# Designing a Minibinder for a Bacterial Head-Tail Adaptor Protein

The target was a head-tail adaptor protein from bacteria, possibly a single domain of it.

Target sequence: MECQITLIHPGEKPEDDEKTVVFAEMNPVGRDEFQSAGVNGYKAECQFVIWAEEYDEQPELLAGNKRLTIYRTYGARPDGKIELYAAERVGNHGR

Its binding site comprised strand residues Gln4, Glu18 through Phe23 and Trp51, helix residues Glu53 and Glu54, and loop residues Gly64 and Asn65. An 84-residue minibinder faced this site with its first two helices.

Starting binder sequence: MKKDLNAAIAILAEYAQATGDREAARLVRELLILQRRLYEREAQERILEILREGLRVMEERGGISRRDLEAYKRALKGFEEAVN

A model of the two together, with the target as the first chain:
């Protein structure tokens, strides 16, 4: 599913966040990734696929009204895209 | 050049979402398409035109804070200087 997400380098204050809006493909996570997210203390939520050249190692993203942590990446793929795996941390909601 | 464009797009996108302004949303979509070609002169010229149009939309229709409008103007000026 195509959507817009905002990649975030957090600042000291929310107003200091560096934001980059990109197009993304949003996909559900697979079985292996669900297992990996649990081990790292994250609830697996979504995979986002973007152009690898648009990713600058941002640790967080906004999707809709949700602020998510990027806990794993895979790429670049041969087609020039990178997979971002993002979720809320298990047992705690960041704002 | 890229940082300035990113900042401007983020401000315009937040504006479009907060106000529901369809023209602002359309401009954001065009900018996202063009940013992948950022280093092509043709795309840079078109991006600059769209950023200027975004400024006009926000100024004419209101609904943007003074702080965000000033930030947008700084990003636009920075982008303009980098292109030239």
């Amino acid at each position: 599913m195509e959507c817009q997400i905002t990649l975030i380098h957090p600042g000291e204050k929310p107003e200091d966040d560096e934001k980059t809006v990109v197009f993304a493909e949003m996909n559900p996570v697979g079985r292996d990734e669900f297992q990996s997210a649990g081990v790292n203390g994250y609830k697996a939520e979504c995979q986002f696929v973007i152009w690898a050249e648009e990713y600058d190692e941002q640790p967080e993203l906004l999707a809709g009204n949700k602020r998510l942590t990027i806990y794993r990446t895979y790429g670049a793929r041969p087609d020039g895209k990178i997979e971002l795996y993002a979720a809320e941390r298990v047992g705690n909601h960041g704002r | 050049m890229k940082k300035d464009l990113n900042a401007a797009i983020a401000i315009l996108a937040e504006y479009a979402q907060a106000t529901g302004d369809r023209e602002a949303a359309r401009l954001v979509r065009e900018l996202l398409i063009l940013q992948r070609r950022l280093y092509e002169r043709e795309a840079q010229e078109r991006i600059l035109e769209i950023l200027r149009e975004g400024l006009r939309v926000m100024e004419e229709r209101g609904g943007i804070s003074r702080r965000d409008l000033e930030a947008y103007k700084r990003a636009l000026k920075g982008f303009e200087e980098a292109v030239n």

All structures and outcomes came from a predictive model, and nothing was measured in a laboratory. Each mutant was made from, and compared with, the best binder so far, called the working design. Edits were carried forward only where stated.

## Mutant 1

Glutamate in place of Gln35, in helix 2, left predicted affinity about the same. Glutamine had hydrogen-bonded to the backbone of target Val21, whereas glutamate made no lasting contact. A new hydrogen bond between binder Gln17 and target Asn65 may have compensated.

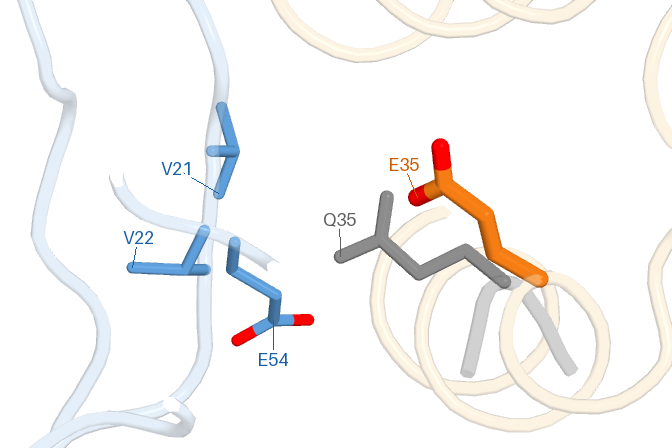
Glutamate in place of Gln35 near target Val21, Val22 and Glu54, with the old side chain gray, the new one orange and target residues blue. Only one of the repeated predictions is pictured each time, with dashes for its possible hydrogen bonds; the discussion ignores those that don't recur across predictions.

## Mutant 2

With asparagine in place of Lys2 and phenylalanine in place of Ala10, both in helix 1, predicted affinity was lower. Lys2 had grazed target Glu53, and Ala10 had rested against target Lys19. The mutant could not be placed reliably. A bulky ring may have crowded Lys19, but neither edit was tested alone.

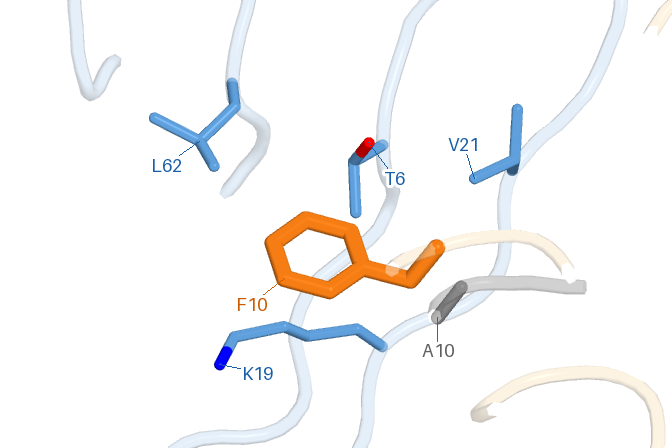
Phenylalanine in place of Ala10, with target Thr6, Lys19, Val21 and Leu62.

## Mutant 3

Arginine in place of Ile9 and isoleucine in place of Gln17 made the modelled interface deteriorate sharply. In helix 1, Ile9 had packed against target Val21, while Gln17 only brushed target Asn65. No dependable binding mode remained. Putting a charge at a nonpolar contact was the likelier cause, though the edits were not separated.

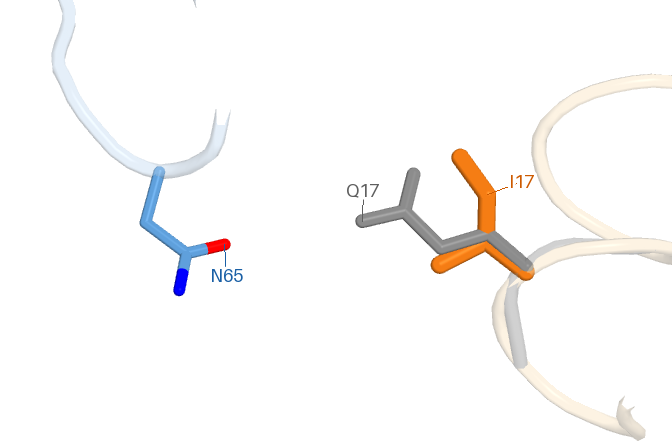
Isoleucine in place of Gln17 near target Asn65, overlaid on the earlier pose.

## Mutant 4

Predicted affinity was much lower with asparagine in place of Leu32. From helix 2, leucine had nestled against target Gln4, Val21, Val22 and Phe23. The shorter, polar asparagine probably could not cover this largely hydrophobic patch, and the binder's position became uncertain.

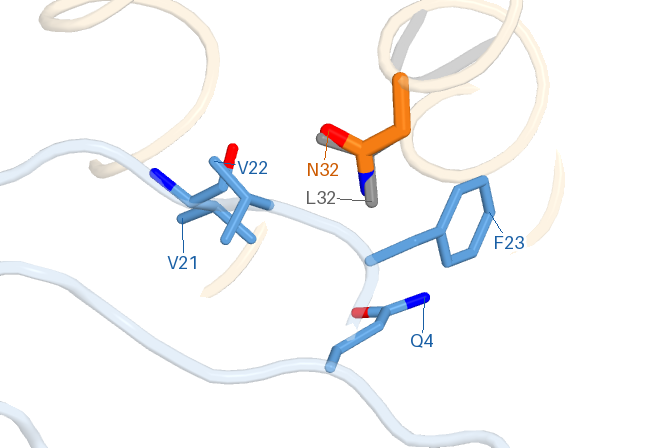
Asparagine in place of Leu32, overlaid on the earlier pose, with target Gln4, Val21, Val22 and Phe23.

## Mutant 5

Phenylalanine in place of Ile9 gave a far lower predicted affinity. No trustworthy complex emerged. Since both side chains are hydrophobic, the contact with target Val21 apparently depended on shape too, favoring a compact, branched group over a broad ring.

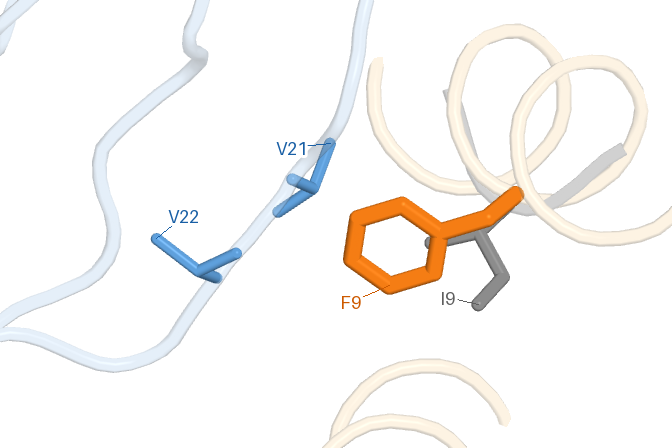
Phenylalanine in place of Ile9, overlaid on the earlier pose, with target Val21 and Val22.

## Mutant 6

The modelled interface deteriorated greatly with proline in place of Ile9 and phenylalanine in place of Leu32. Both original residues had touched target Val21, and the mutant found no clear seat. Proline can disrupt a helix and phenylalanine may have been too bulky, so either could have been responsible.

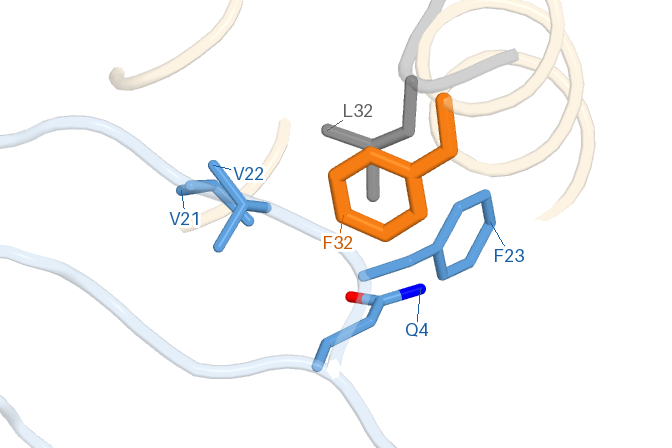
Phenylalanine in place of Leu32, overlaid on the earlier pose, with target Gln4, Val21, Val22 and Phe23.

## Mutant 7

Leucine in place of Ala10, together with tyrosine in place of Leu32, left predicted affinity far lower. The model could not settle on an arrangement. Both edits added bulk at existing contacts, against target Lys19 and the Val21 patch respectively, suggesting crowding at one or both.

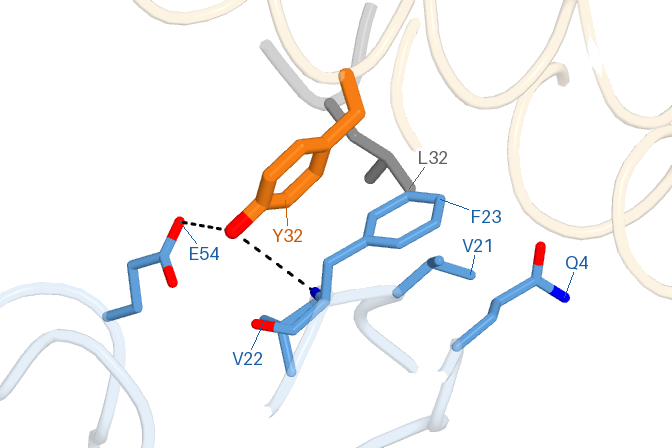
Tyrosine in place of Leu32, with target Gln4, Val21, Val22, Phe23 and Glu54.

## Mutant 8

With methionine in place of Leu32, predicted affinity was lower. The docking was again doubtful, although the penalty was smaller than with asparagine. Methionine's nonpolar character probably helped, but its flexible, unbranched chain seemed unable to reproduce leucine's fit around target Val21 and Phe23.

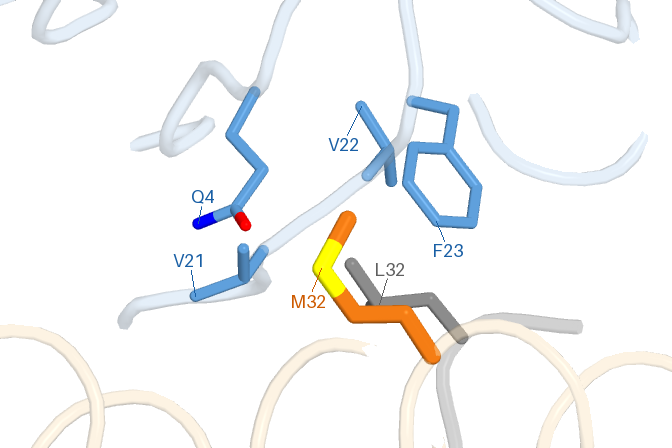
Methionine in place of Leu32, with target Gln4, Val21, Val22 and Phe23.

## Mutant 9

Glutamine in place of Arg29, in helix 2, caused the modelled interface to deteriorate. Both residues lay against target Phe23, so the contacts alone did not explain the loss. Arginine's greater reach, or the attraction of its positive charge to an aromatic ring, may have mattered.

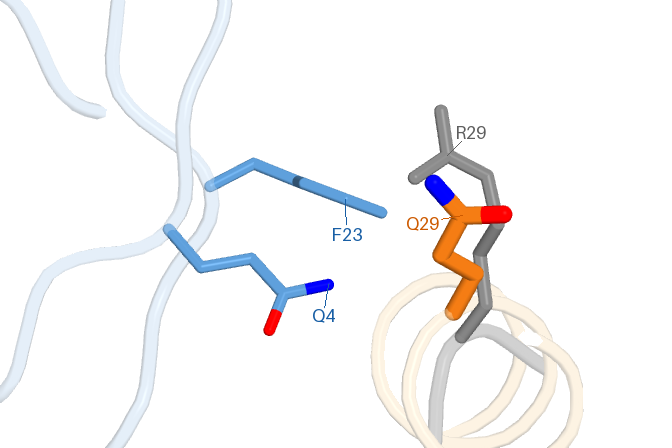
Glutamine in place of Arg29, with target Gln4 and Phe23.

## Mutant 10

Threonine in place of Ile11, in helix 1, gave a higher predicted affinity. Neither residue made persistent contact with the target, so any effect was presumably indirect, perhaps through the binder's own fold. This mutant became the working design.

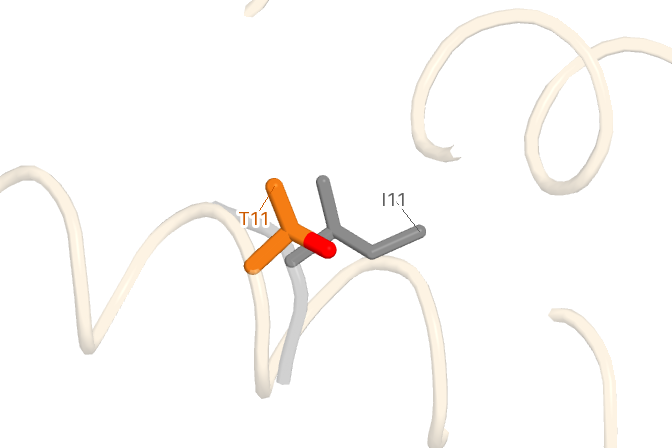
Threonine in place of Ile11, with no target residue close enough to draw.

## Mutant 11

Predicted affinity was far lower with glutamine in place of Leu32 and tryptophan in place of Arg36. In the working design, Arg36 of helix 2 had packed against target Trp51 and Glu54 and formed a salt bridge with Glu53. The mutant lacked both that charge and leucine's nonpolar surface, and its placement was unreliable. The two effects could not be disentangled.

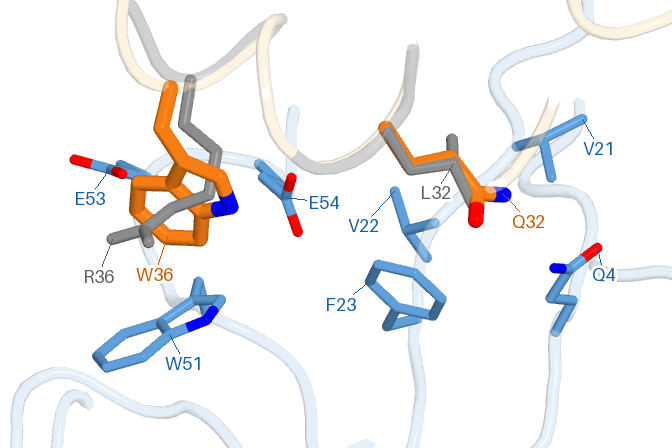
Glutamine in place of Leu32 and tryptophan in place of Arg36, overlaid on the earlier pose, with target Val21, Phe23, Trp51, Glu53 and neighbors.

## Mutant 12

With glycine in place of Arg36, the modelled interface deteriorated severely. No convincing complex formed. Lacking a side chain, glycine could neither cover target Trp51 nor pair with Glu53, and its flexibility may also have loosened the helix.

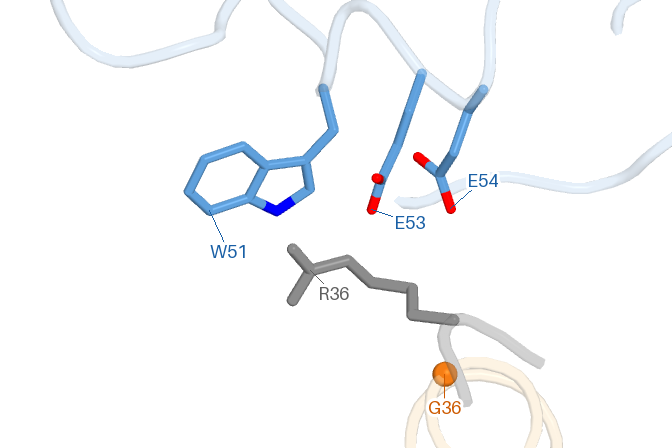
Glycine in place of Arg36, with target Trp51, Glu53 and Glu54.

## Mutant 13

Serine in place of Asn6, in helix 1, left predicted affinity essentially unchanged. Asparagine had hydrogen-bonded to and leaned against target Thr20, whereas serine only skimmed Lys19 and Thr20. That hydrogen bond therefore appeared dispensable.

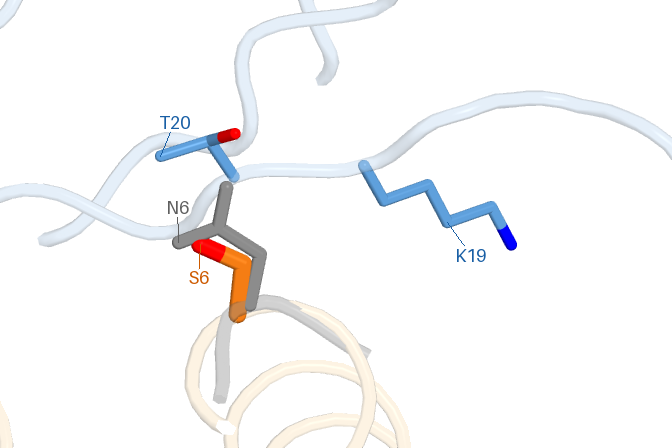
Serine in place of Asn6, with target Lys19 and Thr20.

## Mutant 14

Tyrosine in place of Asn6 and asparagine in place of Glu14 made predicted affinity much lower. The binding geometry was left unresolved. Glu14, in helix 1, had formed a salt bridge with target Lys19, which neutral asparagine could not supply. Tyrosine may also have been too large beside target Thr20, so the loss could not be assigned to one edit.

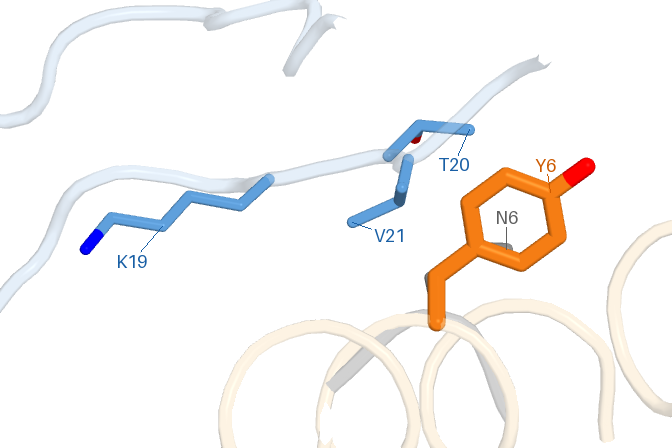
Tyrosine in place of Asn6, overlaid on the earlier pose, with target Lys19, Thr20 and Val21.

## Mutant 15

With methionine in place of Ile33 and arginine in place of Tyr39, the modelled interface improved. In the working design, Ile33 of helix 2 had scarcely reached target Phe23, whereas the longer methionine packed against it. Loop position 39 made no sustained target contact before or after. Better coverage of the ring was a plausible but unisolated cause, and both edits entered the working design.

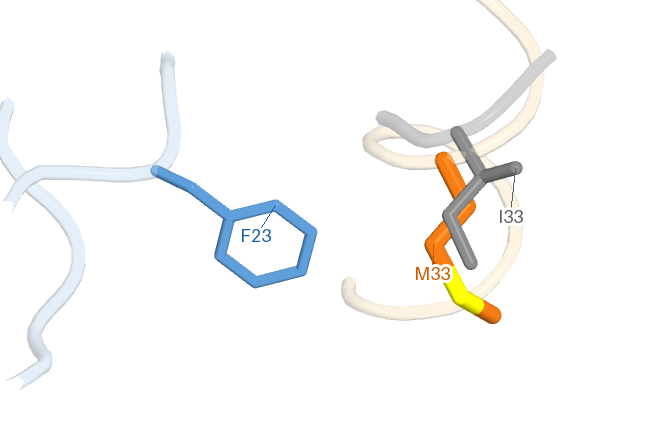
Methionine in place of Ile33, with target Phe23.

## Mutant 16

Predicted affinity was lower with aspartate in place of Glu14. The salt bridge to target Lys19 disappeared, as did the packing of binder Ala10 against that lysine. Aspartate carries the same charge but is one methylene shorter, so reach was probably the limitation.

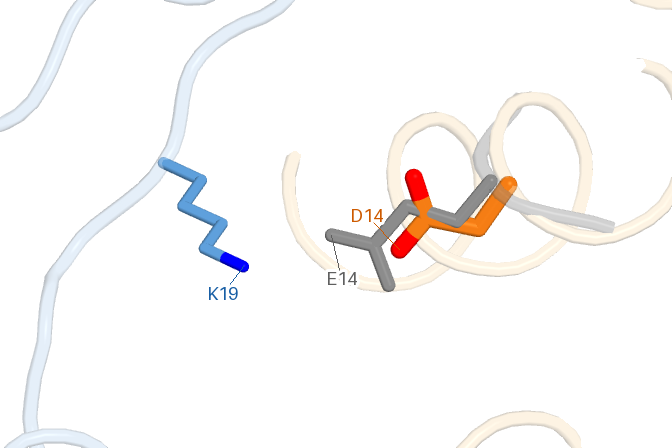
Aspartate in place of Glu14, with target Lys19.

## Mutant 17

Arginine in place of Gln35 led to higher predicted affinity. By this stage, Gln35 hydrogen-bonded to both the target's Val21 backbone and its Glu54. Arginine kept the backbone bond and formed a salt bridge with Glu54, although binder Arg36 stopped packing against that residue. Charge pairing likely explained the gain, which glutamate here had not delivered. The edit joined the working design.

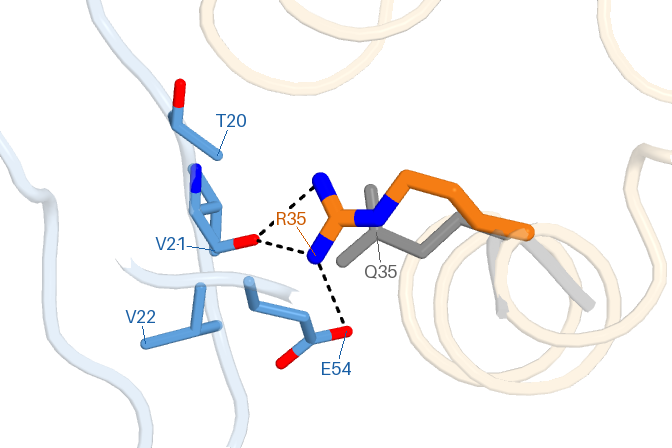
Arginine in place of Gln35, with target Thr20, Val21, Val22 and Glu54.

## Mutant 18

Threonine in place of Ile50, in helix 3, made little difference to the modelled interface. Neither side chain engaged the target consistently. A salt bridge from binder Lys3 to target Glu18, seen in the starting design, reappeared without evident benefit.

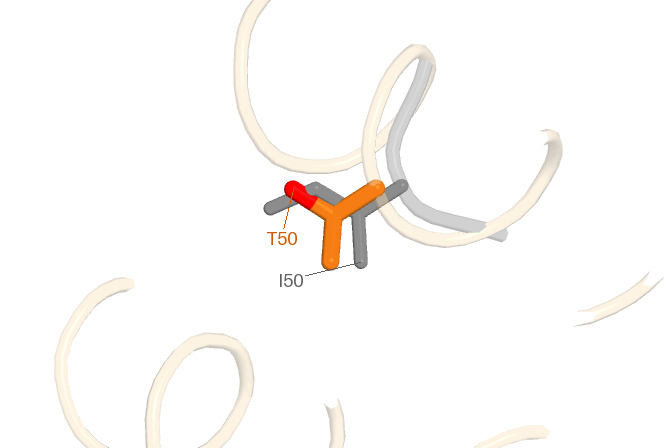
Threonine in place of Ile50, with no target residue near enough to show.

## The Final Design

Mutant 17 was the best overall, with a confidently modelled interface and a far higher predicted affinity than the start. It carried threonine in place of Ile11, methionine in place of Ile33, arginine in place of Gln35 and arginine in place of Tyr39.

Final binder sequence: MKKDLNAAIATLAEYAQATGDREAARLVRELLMLRRRLREREAQERILEILREGLRVMEERGGISRRDLEAYKRALKGFEEAVN

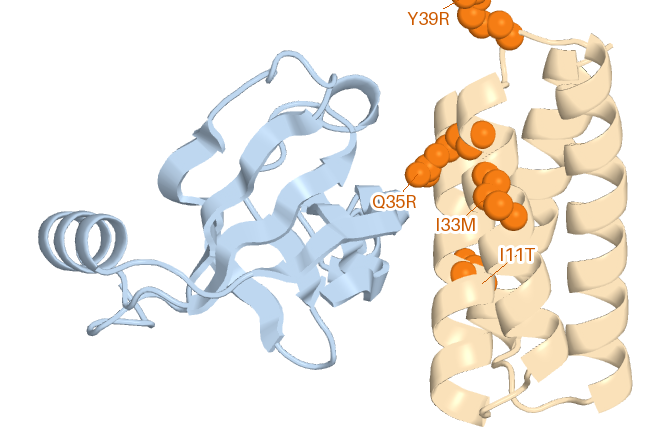
The final complex, with the target pale blue, the binder pale orange and side chains that differ from the start as orange spheres.

## What the Target Wants from a Binder

The predictions favored branched, nonpolar side chains at the center: binder Ile9 against target Val21, and binder Leu32 against target Gln4, Val21 and Phe23. Target Phe23 was also covered by binder Arg29 and Met33, though methionine's benefit was seen only alongside another edit.

Around this core, they favored long side chains of complementary charge. Binder Glu14 reached target Lys19, Arg35 bound target Glu54 and the Val21 backbone, and Arg36 paired with target Glu53 while lying against Trp51. Threonine at binder position 11 was preferred for reasons the contacts did not reveal.

The predictions argued against replacing Ile9 or Leu32, even with the other hydrophobic residues tried, and against shortening Glu14, Arg29 or Arg36. Bulky residues at binder positions 6 and 10 were also suspect, although they were tested only in combination.